# A nanobody against a Vibrio DUF4174 domain-containing protein

A lone tryptophan marks one edge of the binding site on this target, a DUF4174 domain-containing protein from Vibrio. The rest of the site takes in a helix with exposed leucine and isoleucine side chains, nearby strand residues and the C-terminal tail.

Target sequence, possibly one domain of the protein: MTKASVTNVISKTLNALITSTVMFMILSVNSLHAYPAYSHSKALPHRSVIYFAPTEDSIVKEFLNEVLINNCQLDERDVVIMVIAESGYTVPAWLVEEFNLDAVTNSYGIPKGSHTAVLIGKDGKEKHRWSGKTDWSLITNIIDEMPMRQQEMQRQSSRCSI

Starting nanobody: EVQLVESGGGLVQPGGSLRLSCAASGRTDGIYPMGWFRQAPGQEREFVALINWEDGLTDYSDSAKGRFTISRDNAKNTVYLQMNSLKPEDTGVYFCAALDLSSGFKAYWGQGTQVTVSS

Modelled complex:
């Protein structure tokens, strides 16, 4: 093989290895972002509330109303909201296309037929769990006691007031 | 990509009435609750009223109950807030908001419309 032929073989092999490594890293990153379900709408780590339910019933509709009512407080704390129903209803709607909903539900140990929610910190760990109606004051208080949240509050004033 | 445009604000005497409108445009196929918030200077933005698109379920703050009525015109993608028996404490900027369920709980806000209740 000439020096030019050896250089071409090495370059093609290196490019193939880089391409394969990048593809595996992309797949691995996508798998990490599956848990908690959706994070690519934010550039930084976020907190999550995942509301599990049997179907889109009046309890879920009330929860979604409360998300709008409390939106400023939730957004200021970098909270992402998800709904996963056993019926296949999800918020956002694309969750059903990207995730195995039964596997997610089982990984959190959610009883079938229940209205159960989990609060997940920026470290990906479950911080709180509840059933039925959400106590938003309690949720925001739990978040505000977290060390990372206390650092955030020192750097930023509230956006929910003038 | 949801755009919200408020209108109908103005100056009114105590005991008077105003009707606010919020027209939604853009990608509205994922909008679930829409509602009204208000903010007075030096105060936090507070909830006033909301309505769910599909079942018409409404909710009101304690200060709005009995005086304000939220409604929706499905054909126009428009939400209305009828405000009756207005008081000086109702003065503020009124914002329309919508929760877009298709975009992962992104709330969209209008520019706000000023309501001033004074003699």
């Amino acid at each position: 093989m000439t020096k030019a032929s050896v250089t071409n073989v090495i370059s093609k092999t290196l490019n193939a290895l880089i391409t394969s490594t990048v593809m595996f890293m992309i797949l691995s990153v996508n798998s990490l972002h599956a848990y908690p379900a959706y994070s690519h709408s934010k550039a930084l780590p976020h907190r999550s509330v995942i509301y599990f339910a049997p179907t889109e019933d009046s309890i879920v509709k009330e929860f979604l109303n409360e998300v709008l009512i409390n939106n400023c407080q939730l957004d200021e704390r970098d909270v992402v909201i998800m709904v996963i129903a056993e019926s296949g209803y999800t918020v956002p709607a694309w969750l059903v296309e990207e995730f195995n909903l039964d596997a997610v539900t089982n990984s959190y140990g959610i009883p079938k037929g229940s209205h159960t929610a989990v609060l997940i910190g920026k470290d990906g760990k479950e911080k709180h769990r509840w059933s039925g109606k959400t106590d938003w004051s309690l949720i925001t208080n739990i978040i505000d006691e977290m060390p990372m949240r206390q650092q955030e509050m020192q750097r930023q004033s509230s956006r929910c007031s003038i | 990509e949801v755009q919200l445009v408020e209108s109908g604000g103005g100056l009114v005497q105590p005991g008077g009435s105003l009707r606010l409108s919020c027209a939604a445009s853009g990608r509205t196929d994922g909008i679930y609750p829409m509602g009204w918030f208000r903010q007075a200077p030096g105060q936090e933005r507070e909830f006033v009223a909301l309505i769910n698109w599909e079942d018409g379920l409404t909710d009101y703050s304690d200060s709005a109950k009995g005086r304000f009525t939220i409604s929706r015109d499905n054909a126009k993608n428009t939400v209305y807030l009828q405000m009756n028996s207005l008081k000086p404490e109702d003065t503020g900027v009124y914002f329309c908001a919508a929760l877009d369920l298709s975009s992962g709980f992104k709330a969209y806000w209008g520019q706000g419309t000023q309501v001033t209740v004074s003699s």

All structures and binding changes here come from computation, with nothing measured at the bench. Numbering is sequential along each chain, not by an antibody scheme. Each round makes substitutions in the nanobody and is compared with the reference, the best design so far.

At the start, nanobody Pro33, Phe37, Phe47, Leu50 and Leu99 cover the target's helix around Leu68 and Ile69. CDR2 adds polar contacts, and CDR3 reaches toward the target's Ile81 and Val91.

## CDR1 and the helix

Round 1 puts phenylalanine in place of Tyr32, and predicted binding is unchanged. The ring still lies against the target's Leu64 and now meets Lys61 too, so the hydroxyl appears dispensable. The starting design remains the reference.

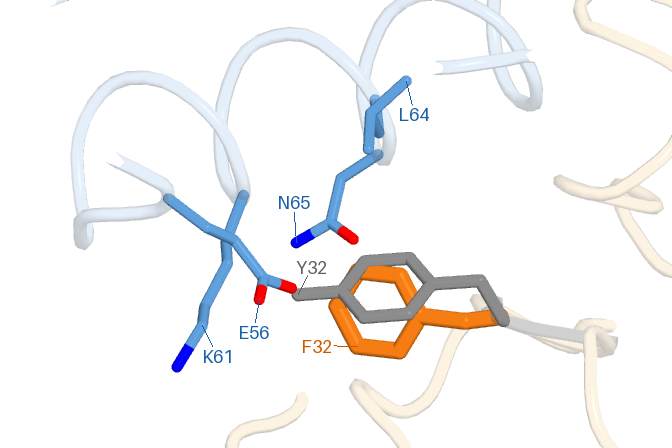
Phenylalanine in place of Tyr32 near target Lys61 and Leu64, with the old side chain gray, the new one orange and target residues blue. Each close-up shows one of several predicted models, with close polar atoms joined by dashes; only those that persist from model to model count as bonds in the text.

## CDR3, CDR2 and the hydrophobic face

Round 2 pairs tryptophan in place of Leu101 with leucine in place of Phe105, which is expected to hurt. Trp101 keeps the leucine's contacts with target Leu64 and Val91, while Leu105 holds target Ile81 and Val91 but loses Met82 and Pro92. The pose shifts, perhaps to accommodate the bulky indole, though either substitution could be responsible.

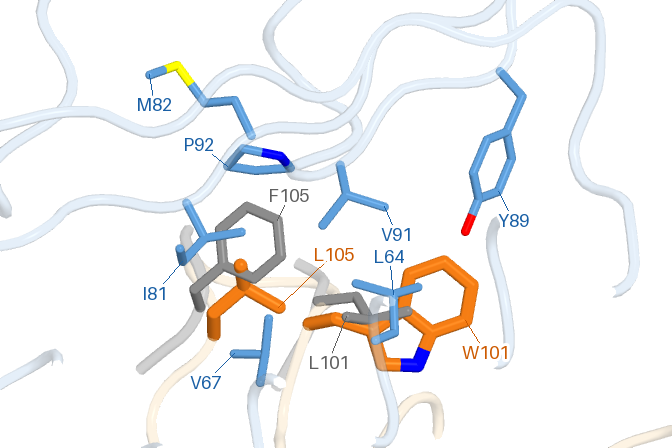
Tryptophan in place of Leu101 and leucine in place of Phe105, with target Leu64, Ile81, Val91 and Pro92.

With phenylalanine in place of Leu50 and serine in place of Ala107, round 3 reduces predicted binding. Phe50 trades target Ile69 for Leu68, and Ser107 hydrogen-bonds to target Asn71. Other contacts form, but nanobody Asp55 loses its salt bridge to target Lys61, and Phe37 and Leu101 each lose a contact with the target's helix. Those losses may outweigh the gains.

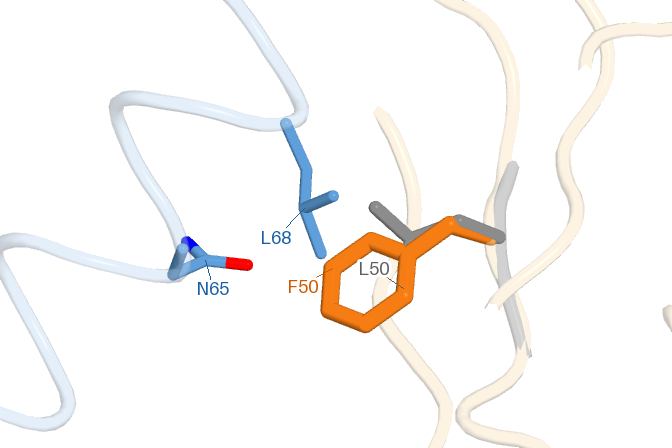
Phenylalanine in place of Leu50 near target Asn65 and Leu68, with the old binder laid onto the new pose.

Round 4 brings valine in place of Met34, aspartate in place of Glu54 and valine in place of Phe105. Predicted binding is improved, and this becomes the reference. Position 34 only grazes target Leu68 either way, and Asp54 comes near the like charge of target Glu56, hardly an obvious benefit. Val105 keeps only target Ile81 from the ring's contacts, while nanobody Ser103 gains a backbone hydrogen bond to target Trp94. A smaller residue at 105 may let CDR3 settle differently, but no substitution is isolated.

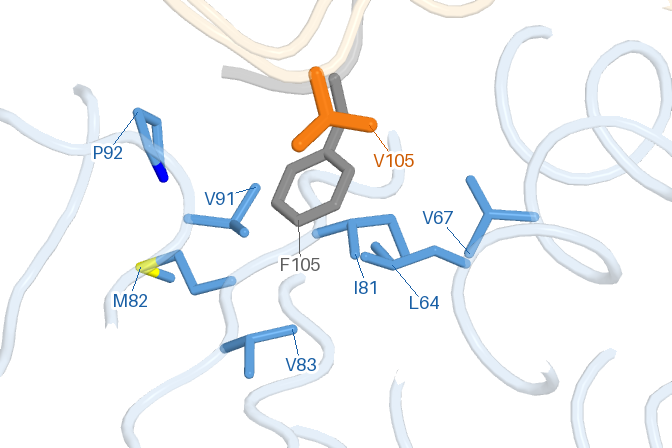
Valine in place of Phe105, with target Ile81, Met82, Val91 and Pro92.

## The edges of CDR1 and CDR3

In round 5, phenylalanine in place of Tyr32 and serine in place of Gly104 leave predicted binding unchanged. Either ring rests on target Lys61 and Leu64, and position 104 stays at the fringe of target Pro92 and Trp94. The round 4 design stays the reference.

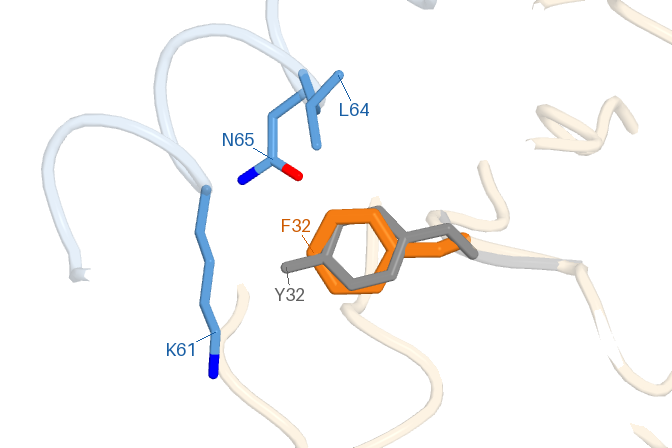
Phenylalanine in place of Tyr32, with target Lys61, Leu64 and Asn65.

Round 6 combines arginine in place of Tyr32, serine in place of Ala97 and phenylalanine in place of Leu99. The set is expected to hurt. Arg32 gives up the ring's packing and brings a positive charge near target Lys61, a possible cost. Ser97 remains marginal to target Leu68, and Phe99 covers target Val67 and Leu68 as leucine does.

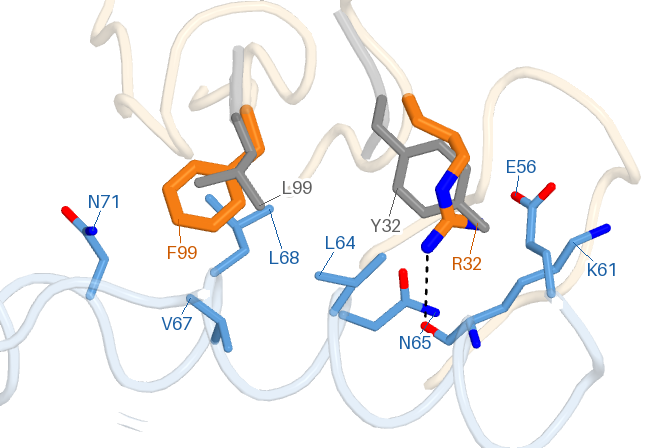
Arginine in place of Tyr32 and phenylalanine in place of Leu99, with target Glu56, Lys61, Val67 and Leu68.

Round 7 has histidine in place of Tyr32, aspartate in place of Ser103 and serine in place of Gly104, and predicted binding holds level. His32 only brushes target Lys61 and Asn65, suggesting that packing here matters little. Asp103 preserves the backbone hydrogen bond to target Trp94, and Ser104 stays peripheral.

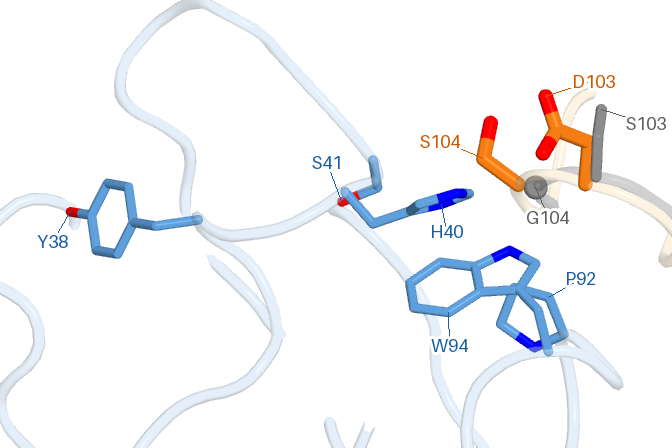
Aspartate in place of Ser103 and serine in place of Gly104, with target Ser41, Pro92 and Trp94.

## CDR2 along the helix

Round 8 sets glutamine in place of Leu50 and leucine in place of Asp55, and predicted binding is sharply reduced. The variant has no reliable pose, so its contacts cannot be read. In the reference, Leu50 lies against target Asn65 and Ile69, and Asp55 pairs with target Lys61. Removing both a hydrophobic contact and a charge pair plausibly explains the drop.

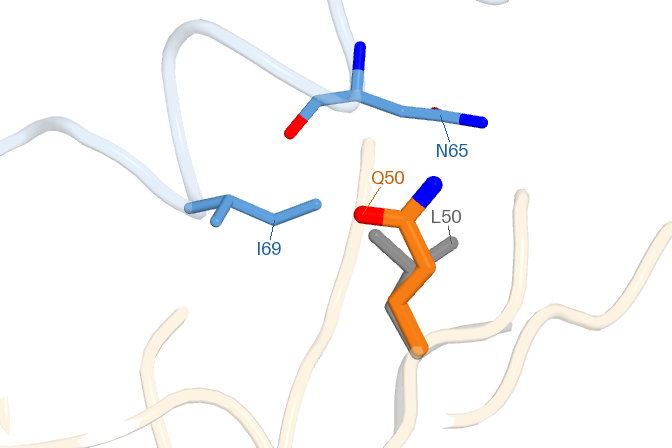
Glutamine in place of Leu50 near target Asn65 and Ile69, with the variant laid onto the earlier design's pose.

## Around the target's Trp94 and Leu68

Lysine in place of Leu101, glutamate in place of Ser103 and glycine in place of Ala107 are together expected to hurt in round 9. Lys101 keeps target Val91 but loses Leu64, Glu103 lacks the bond to target Trp94, and Gly107 scarcely reaches target Asn71. Each thins the interface, and a charge probably suits the hydrophobic surroundings of 101 poorly.

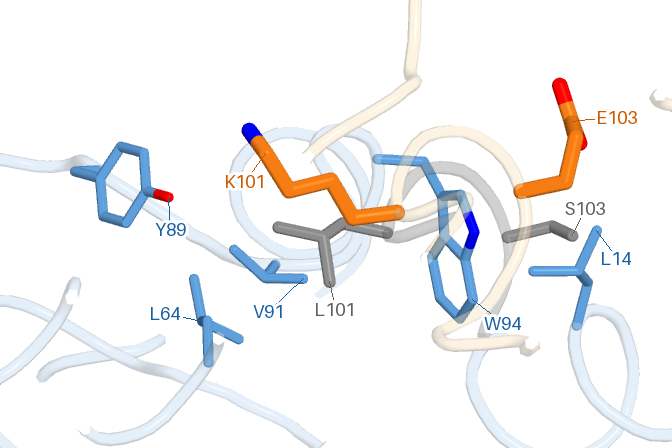
Lysine in place of Leu101 and glutamate in place of Ser103 near target Leu64, Val91 and Trp94, with the old binder laid onto the new pose.

Round 10 introduces aspartate in place of Gly35 and asparagine in place of Ser102, with a large reduction in predicted binding. Asp35 presses a carboxylate against target Leu68, which glycine only skims, and shedding water there is likely costly. Asn102 stays loosely beside target Pro92, Ala93 and Trp94. Nanobody Leu50 also loses target Ile69, and Ser103 loses its bond to target Trp94.

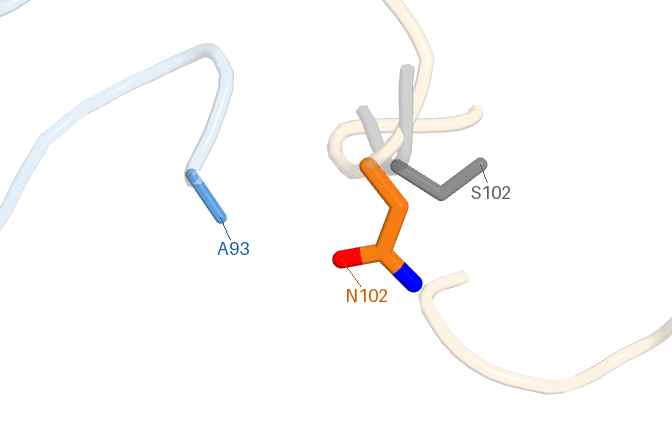
Asparagine in place of Ser102, beside target Ala93.

## Near the target's Asn71

Round 11 places tyrosine in place of Asn52, asparagine in place of Gly104 and arginine in place of Ala107. This is expected to hurt considerably. All gain contacts: Tyr52 with target Lys61, Leu64 and Asn65, Asn104 with target Ser39 and Ser41, and Arg107 with the backbone of target Leu68 and Ile69. However, the pose moves, pulling nanobody Tyr32 off the helix and Phe37 off target Leu68. The larger side chains seem to gain their contacts at the expense of the existing fit.

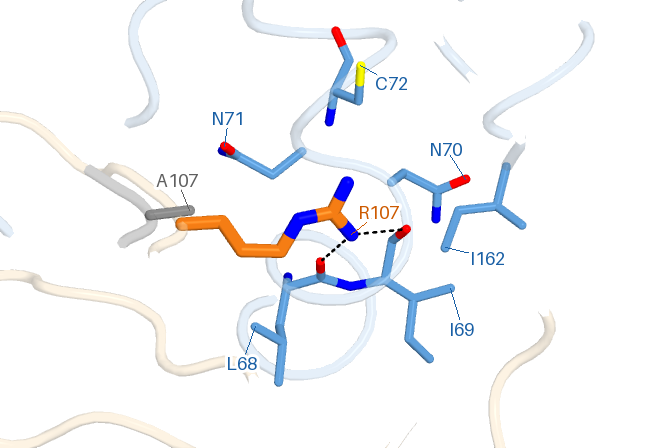
Arginine in place of Ala107, with target Leu68, Ile69 and Asn71.

Round 12 tests histidine in place of Ala107 alone, and predicted binding is reduced. The ring keeps target Asn71 and adds Leu68, so lost contacts do not explain the result. A rigid, polar ring may sit poorly against that leucine.

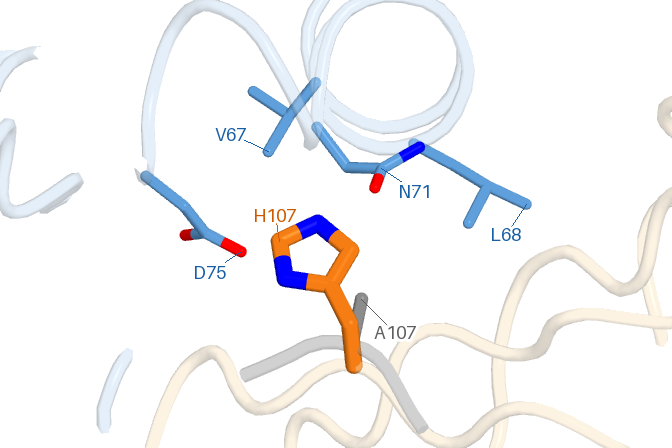
Histidine in place of Ala107, with target Val67, Leu68, Asn71 and Asp75.

## CDR1 and CDR3 on either side of the helix

In round 13, aspartate in place of Tyr32 and serine in place of Gly104 are expected to help, and both enter the reference. Asp32 has no persistent target contact, and Ser104 remains marginal to target Pro92 and Trp94, so the contacts offer no explanation. Round 5 differs only in having phenylalanine at 32, which points to the aspartate, at least alongside Ser104. Longer-range attraction to target Lys61 is one possibility.

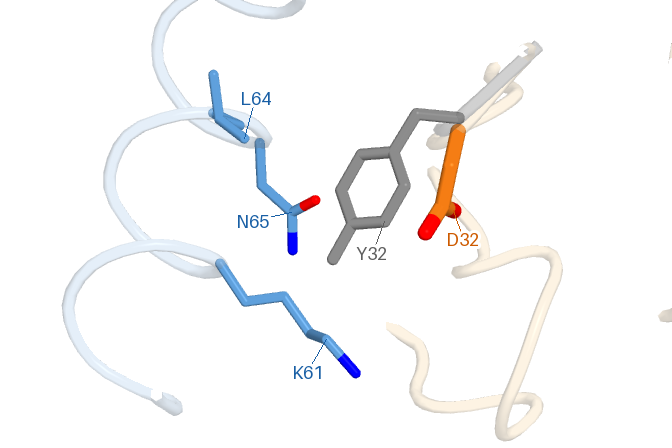
Aspartate in place of Tyr32, with target Lys61, Leu64 and Asn65.

Round 14 uses isoleucine in place of Ser102 and leucine in place of Ala107, with no real change in predicted binding. Ile102 packs against target Ala93, and both it and nanobody Leu101 form backbone hydrogen bonds there. Leu107 adds target Leu68, but nanobody Leu99 loses that residue and Phe37 loses target Ile69. Gains and losses may cancel, and the round 13 design stays the reference.

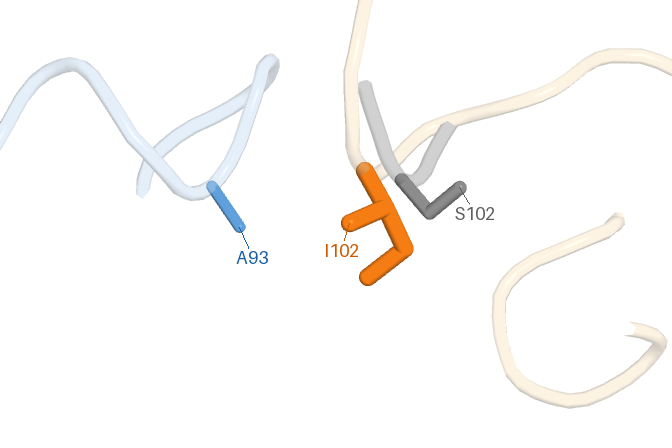
Isoleucine in place of Ser102, beside target Ala93.

Valine in place of Pro33 is the sole substitution of round 15, and predicted binding is improved. Val33 keeps target Leu68 and lets go of Asn65. Farther away, nanobody Arg45 gains a backbone hydrogen bond with target Cys160, and nanobody Trp109 a hydrogen bond to target Asn71. Removing proline's backbone constraint may let the nanobody seat better while keeping a hydrophobic contact. This is the new reference.

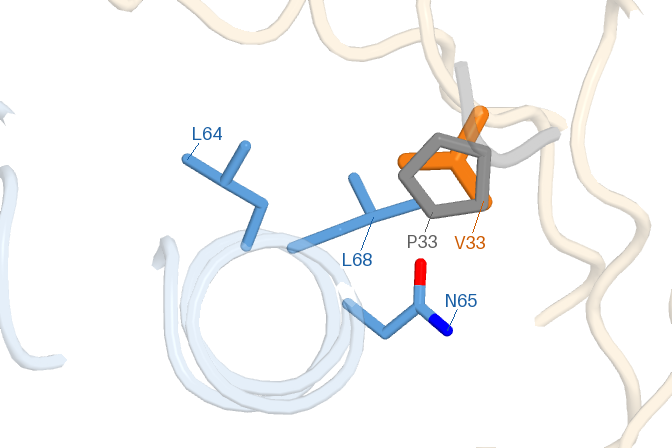
Valine in place of Pro33, with target Leu64, Asn65 and Leu68.

Round 16 combines asparagine in place of Asp32, asparagine in place of Gly35 and glutamine in place of Leu101. Predicted binding falls steeply, and no dependable pose emerges. Judging from the reference, the substitutions remove a charge, crowd target Leu68 and put an amide where leucine meets target Leu64 and Val91. Any of these could contribute.

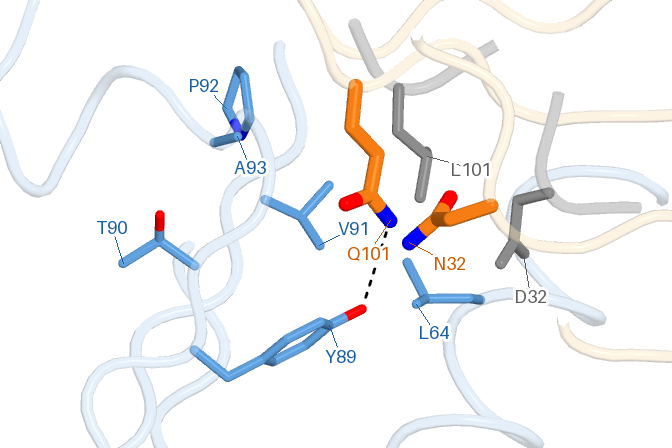
Asparagine in place of Asp32 and glutamine in place of Leu101, with target Leu64, Val91 and Pro92.

## What this target wants

The best design overall comes from round 15, carrying Asp32, Val33, Val34, Asp54, Ser104 and Val105. Its predicted binding is far better than the start's, and its modelled interface is confident.

Final nanobody: EVQLVESGGGLVQPGGSLRLSCAASGRTDGIDVVGWFRQAPGQEREFVALINWDDGLTDYSDSAKGRFTISRDNAKNTVYLQMNSLKPEDTGVYFCAALDLSSSVKAYWGQGTQVTVSS

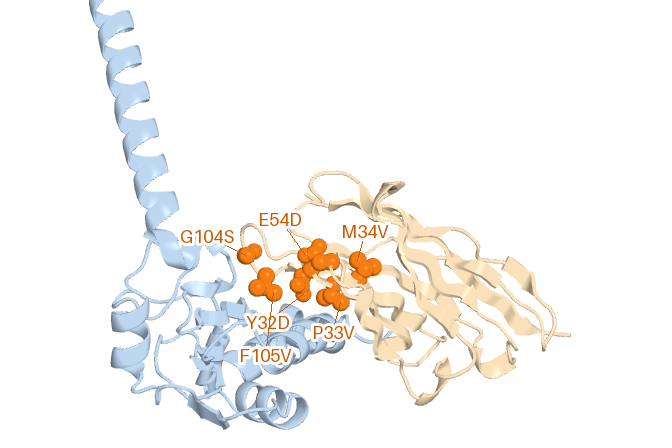
The final complex, with the target pale blue, the nanobody pale orange and side chains that differ from the start as orange spheres.

The predictions favor hydrophobic cover for the target's Leu64, Val67, Leu68, Ile69 and Val91, supplied by nanobody Val33, Phe37, Phe47, Leu50, Leu99 and Leu101. Valine suffices at 105, against target Ile81. Around this core, the favored design pairs Asp55 with target Lys61, Asn52 with target Asn65 and Trp109 with target Asn71, and makes backbone hydrogen bonds from Ser103 to target Trp94 and Arg45 to target Cys160.

They also favor aspartate at 32, glycine at 35 and alanine at 107, where leucine appears tolerable. Histidine at 107 is disfavored on its own. With less certainty, since these come in combinations, the predictions argue against polar side chains at 35, polar or aromatic replacements for Leu50 and Leu101, and bulky additions that shift the pose. More contacts alone do not bring better predicted binding.